# Editing a minibinder against a Thalassotalea CoA-binding protein

The target is a CoA-binding protein from Thalassotalea, or possibly one domain of it.

Target sequence: MQDIIDTLKQVKTIALLGASDKPQRASHRVMAYLQQQGYRVLPVNPQLAGQTLHNEMVFASLADVVANISEPIDMVDVFRLPKYLAEIVEQCHTLAIGIIWTQLGVVDADAQALAQQYGIDMIVDRCPKIDIPTLQSQGLLSEPVHG

Starting binder, 70 residues: QSMSESERARERRKLRRLARRLIAMAKREGFSPEQIERIIEKVVKRRGSEMAREVFFEEFDAFLEEEAAR

A model of the two together, with the target as the first chain:
């Protein structure tokens, strides 16, 4: 719990994997919500690459973000099927990205073990659109998180 | 904090493997050598280690030599 609070305070730039241009998808709503909280959110989806989503260009991959974005990527937020999580952990390790947040239902024990092996902090099976308002109501996060 | 000689050798081997993995990944994604260099610069900056910079750019130079030989 304190890990989640500390992460939400320290992270500023997020790469969001599994971005969608469909307003009914959780990744679409969560991206906008995080932006409202003062995070920079960089959407990643190879099928949407080059389009604009919530005023950010969509990137084809994490490596594409790293190649083209000047600030460090603090955290990856994952809206992908669990079977892709181990590969995402490998990509983060290779690109020196130290924090992975997996959304509701995105759980894979092998990926969690791999992240632990690489020293990557992994927050699993949570949604910041649920956690942030709860923590703000408890006085544990400012509103917005980043002004 | 200084490392022993065996610790340095072990860390160097780990970094070499990571550098090769990074170059292979970027090559598969179709990045130009200039883009690969930019990615490497950002990764070594994040790692904050002189050894990482040395090893990653050694591997990048080897990659450039292989590409020039094709």
């Amino acid at each position: 719990m304190q890990d989640i609070i500390d992460t939400l305070k320290q992270v500023k730039t997020i790469a969001l994997l599994g971005a969608s241009d469909k307003p009914q998808r959780a990744s679409h709503r969560v991206m906008a919500y995080l932006q409202q909280q003062g995070y920079r959110v960089l959407p990643v989806n190879p099928q949407l690459a080059g389009q604009t989503l919530h005023n950010e260009m969509v990137f084809a991959s994490l490596a594409d973000v790293v190649a083209n974005i000047s600030e460090p990527i603090d955290m990856v937020d994952v809206f992908r099927l669990p079977k892709y999580l181990a590969e995402i952990v490998e990509q983060c390790h290779t690109l020196a990205i130290g924090i992975i947040w997996t959304q509701l239902g995105v759980v894979d024990a092998d990926a969690q073990a791999l992240a632990q092996q690489y020293g990557i902090d992994m927050i699993v099976d949570r949604c910041p659109k649920i956690d942030i308002p709860t923590l703000q109501s408890q006085g544990l996060l400012s509103e917005p998180v980043h002004g | 904090q200084s490392m022993s000689e065996s610790e340095r050798a072990r860390e160097r081997r780990k970094l070499r493997r990571l550098a090769r993995r990074l170059i292979a990944m970027a090559k598969r994604e179709g990045f130009s050598p200039e883009q690969i260099e930019r990615i490497i610069e950002k990764v070594v900056k994040r790692r904050g280690s002189e050894m990482a910079r040395e090893v990653f750019f050694e591997e990048f130079d080897a990659f450039l030599e292989e590409e020039a030989a094709r």

The target site includes helical residues A63, D64, V66, A67, E90 and H93 to L95, and loop residues such as S61, S70, P72 and A96. All structures here are predicted, and outcomes come from scoring their interfaces, not from measurement. Each mutant is compared with the parent, the best design so far.

## K42R

Problem: What follows when arginine replaces lysine in the binder's second helix?

Solution: Predicted binding is improved, and this mutant becomes the parent. R42 keeps hydrogen bonds to the target backbone at V66 and A67, loses that to I69, and adds packing against S70. Binder I39 also gains contact with target V66. The broader guanidinium group may fit this helix end better.

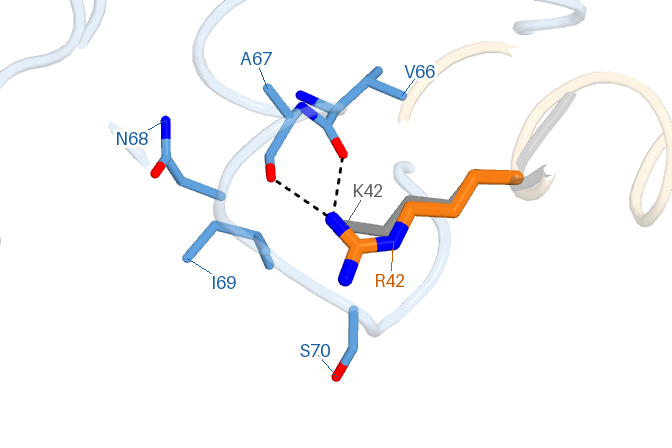
K42R, with the old side chain gray, the new one orange, and target V66, A67, I69 and S70 blue. Each close-up shows one of several predicted models, with close polar atoms joined by dashes; a bond that most other predictions lack is treated as absent in the text.

## R21S

Problem: How does serine fare in place of this first-helix arginine?

Solution: Predicted binding is essentially unchanged, so the parent stays. A salt bridge to target E90 gives way to a glancing contact with T94, suggesting that the bridge adds little.

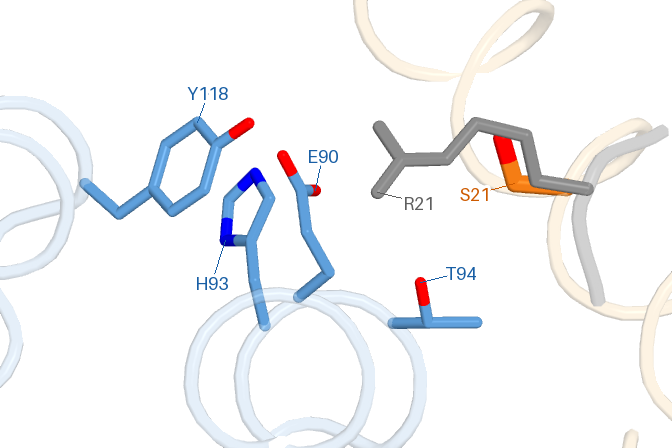
R21S beside target E90, H93 and T94.

## K14R

Problem: Does exchanging lysine for arginine earlier in that helix matter?

Solution: The edit is computed to be neutral and is not kept. K14 has no stable target contact, and arginine only grazes target H93.

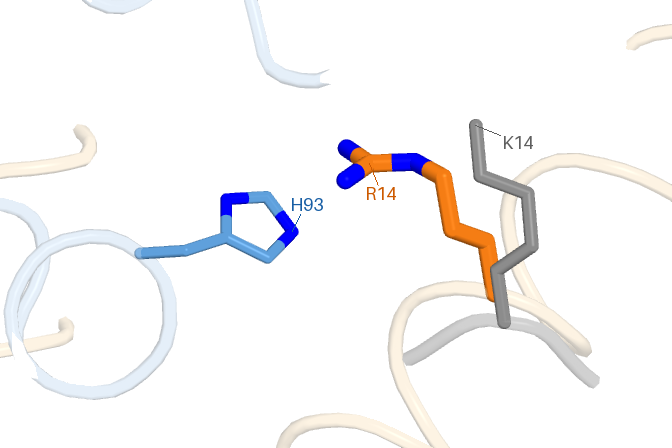
K14R with target H93.

## L22V, E29Q, R46N

Problem: What comes of editing the first two helices together?

Solution: The predicted effect is strongly negative. In the parent, L22 rests against target T94, E29 hydrogen-bonds to target S61, and R46 reaches target P72, A96 and the L95 backbone. The mutant cannot be placed reliably. Shorter side chains at 22 and 46 may fall short, but no edit is isolated.

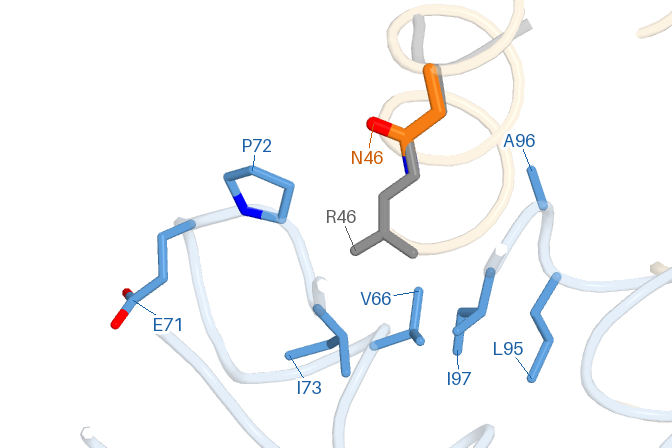
R46N among target P72, I73, L95 and A96.

## A26L

Problem: What does a larger hydrophobic residue do at this first-helix position?

Solution: It is computed to be highly unfavorable. Alanine makes no regular target contact, and leucine merely brushes target A63. These contacts do not explain the drop, though extra bulk might disturb the binder's own packing.

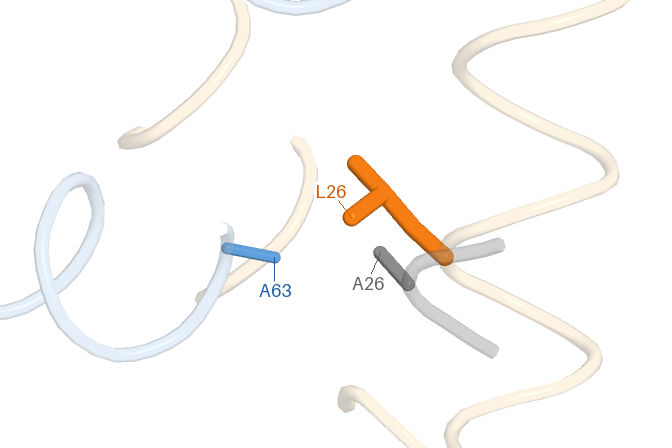
A26L near target A63.

## S49T

Problem: Does adding a methyl group in a binder loop change anything?

Solution: The edit is predicted to be harmless but brings no clear gain, and the parent stays. Neither residue engages the target, although binder R46 gains a hydrogen bond to the backbone of target A96.

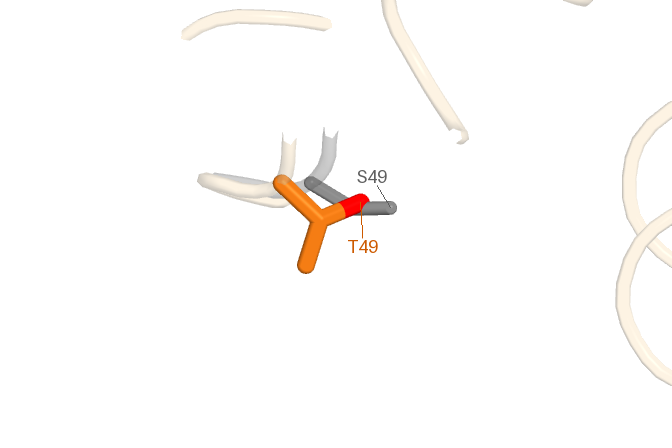
S49T, with no target residue close enough to draw.

## R38K, F56Y, E65K

Problem: How does one edit in the second helix combine with two in the third?

Solution: The mutant is superior by the score, and all three edits carry forward. R38 hydrogen-bonds to the backbone of target A67, which K38 only skims. Positions 56 and 65 stay off the interface, while binder R47 gains a hydrogen bond to the backbone of target T94. The benefit may be indirect and cannot be assigned to one edit.

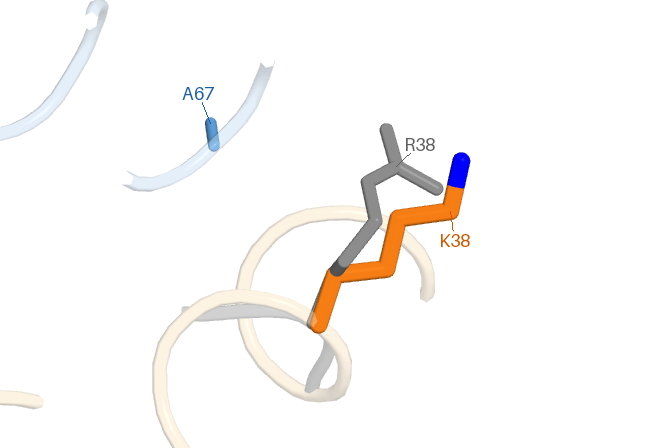
R38K next to target A67.

## A26L

Problem: How does this first-helix leucine fare in the new parent?

Solution: Predicted binding is again sharply reduced. Leucine scarcely meets target A63, and binder R21 loses a hydrogen bond to target T94. The repeat suggests there is little room at position 26.

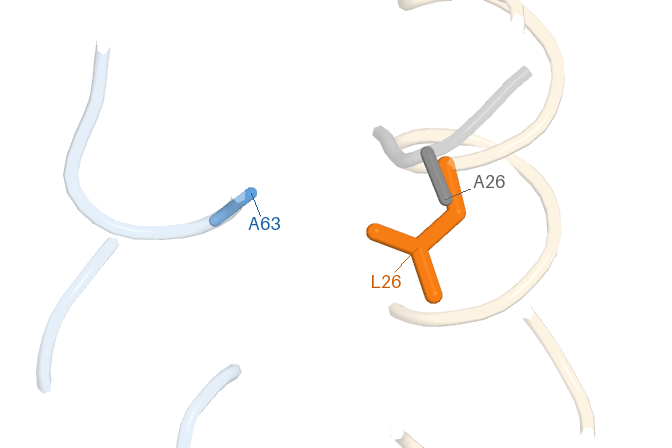
A26L alongside target A63.

## E29G, K38Q, R47D

Problem: What happens with glycine in the first helix and less positive charge in the second?

Solution: The combination is predicted to be very harmful, leaving no dependable binding mode. Glycine cannot make E29's side-chain bond to target S61, and aspartate cannot donate R47's hydrogen bonds to the target backbone at H93 and T94. Either loss could matter more than K38's faint contact with target A67.

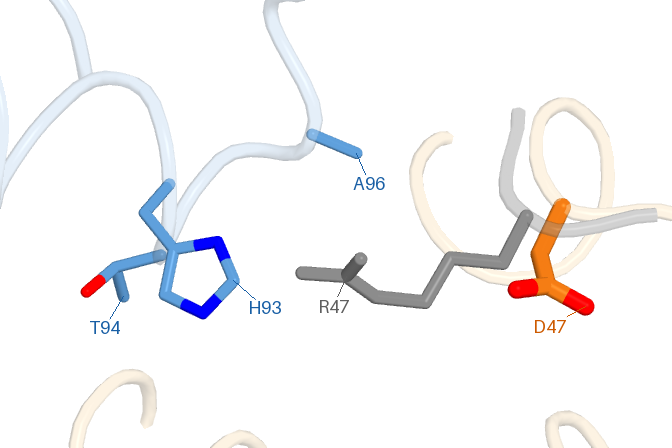
R47D overlaid on the parent's pose, with target H93, T94 and A96.

## L22N, E29A, I39A

Problem: What results from an asparagine and two alanines across the first two helices?

Solution: This mutant is far inferior by the score, and its placement is uncertain. The parent's L22 covers target T94, and its I39 covers target V66 and A67. Polar or smaller replacements probably weaken that packing, while alanine at 29 cannot bond to target S61. Their shares are unknown.

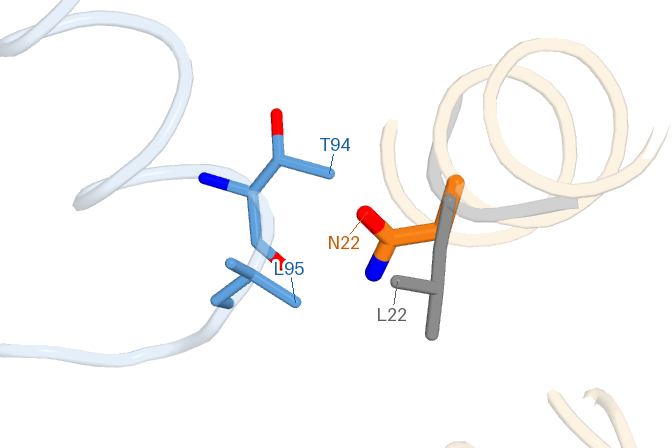
L22N on the parent's pose, with target T94 and L95.

## L18R, R42E, R46Q

Problem: What if the first helix gains an arginine and the second loses two?

Solution: Predicted binding is greatly reduced, with no convincing complex. Binder L18 originally lies against target H93, and binder R46 against target A96. Glutamate at 42 cannot replace arginine as a donor to the target backbone at V66 and A67, one plausible cause among the three.

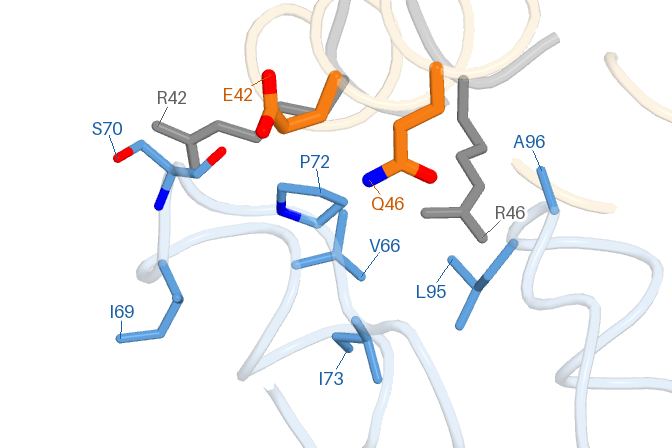
R46Q and R42E on the parent's pose, with target V66, S70, P72 and A96.

## E29R

Problem: What does a lone charge reversal late in the first helix do?

Solution: Its predicted effect is severely negative, and the binder's position becomes unclear. Glutamate hydrogen-bonds to target S61, whereas arginine is longer and cannot serve as a side-chain acceptor. A need for glutamate here would also fit the earlier mutants containing Q29, G29 and A29.

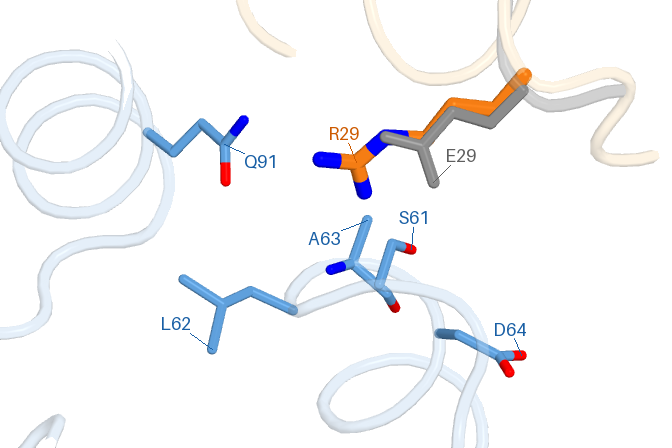
E29R on the parent's pose, with target S61, A63 and D64.

## M25R

Problem: How does arginine compare with methionine in the first helix?

Solution: It is computed to be very unfavorable, yielding no trustworthy arrangement. M25 nestles against target Q91, T94 and L95, so arginine probably forces a charge into a patch suited to nonpolar packing.

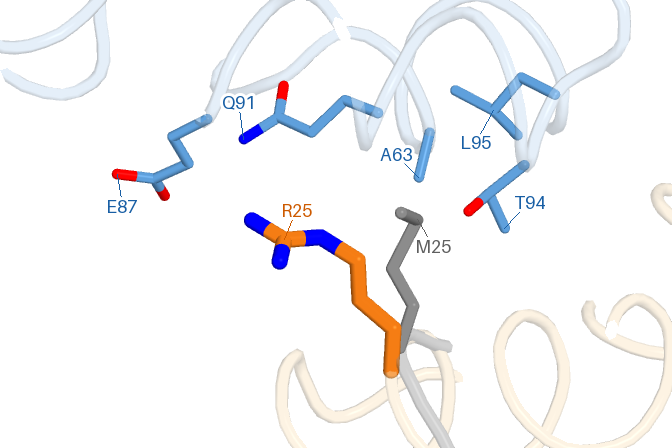
M25R on the parent's pose, with target Q91, T94 and L95.

## E5P, K14R, V44A, A62K

Problem: What is the effect of edits spread over all three helices?

Solution: The set is predicted to be helpful and enters the parent. None of these positions holds a target contact before or after, so contacts do not explain the gain.

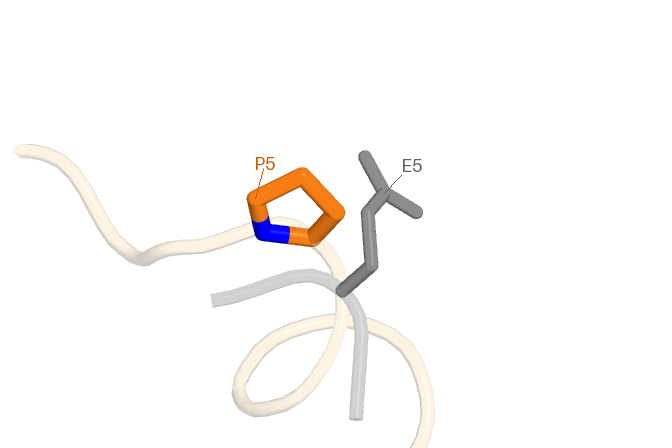
E5P, with no target residue within drawing range.

## L18G, L22Y, F31G, R47L

Problem: How do two glycines, a tyrosine and a leucine fare across the first two helices and their connecting loop?

Solution: By the score the mutant is much inferior, with no well-defined docking. The glycines remove side chains that cover target H93, A63, D64 and A67. Leucine cannot reproduce R47's hydrogen bonds, and tyrosine may crowd target T94. Any of these could contribute.

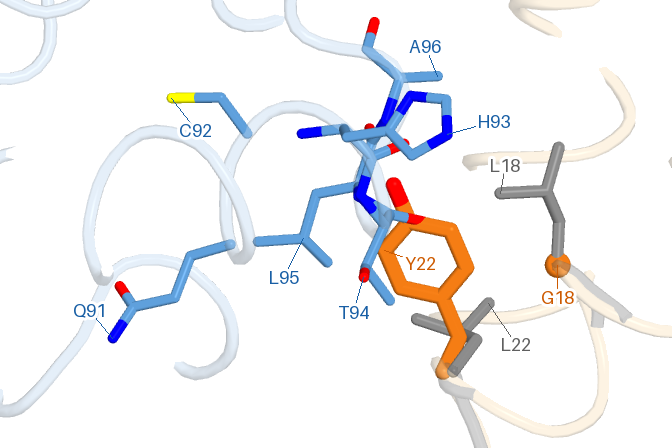
L22Y and L18G on the parent's pose, with target H93, T94 and L95.

## L22F, E29S, V43W

Problem: What do two aromatics and a serine do in the first two helices?

Solution: Predicted binding is steeply reduced, and no reliable complex emerges. Binder L22 and V43 sit against target T94 and L95, respectively, where large rings may not fit. Serine may also be too short to reach target S61, so bulk alone cannot be blamed.

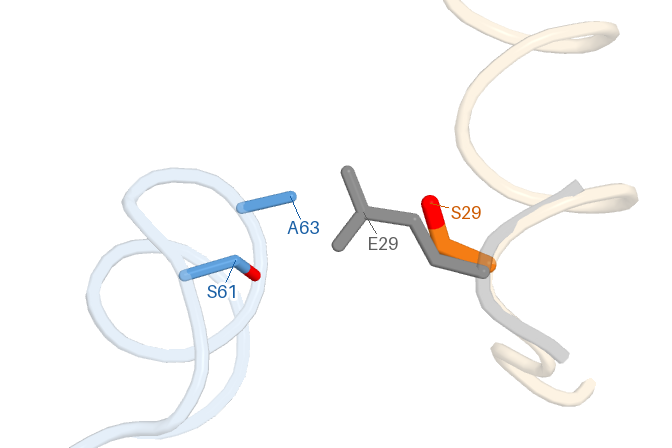
E29S on the parent's pose, with target S61 and A63.

## The final design

The best design carries E5P, K14R, R38K, K42R, V44A, F56Y, A62K and E65K. Its predicted binding is greatly improved over the start, and its interface is modelled with confidence.

Final sequence: QSMSPSERARERRRLRRLARRLIAMAKREGFSPEQIEKIIERVAKRRGSEMAREVYFEEFDKFLKEEAAR

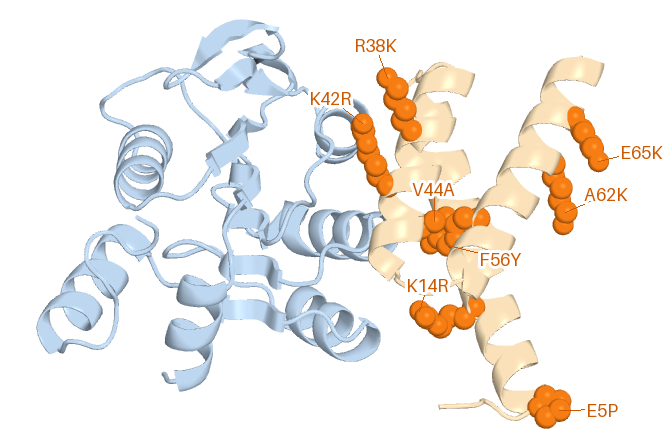
The final complex, with the target pale blue, the binder pale orange, and side chains that differ from the start as orange spheres.

## What this target wants

The predictions favor a nonpolar binder face: L18, L22, M25 and V43 against the target's H93 to L95 stretch, and binder F31 and I39 against target A63, D64, V66 and A67. Around it, they favor glutamate at 29 for target S61, and arginines at 42, 46 and 47 that donate hydrogen bonds to the target backbone. The salt bridge to target E90 appears dispensable.

Single edits argue against arginine at binder positions 25 and 29, and against leucine at 26. Combined edits suggest, less certainly, avoiding large changes in size or polarity on the nonpolar face, and shorter or acidic replacements for those three arginines.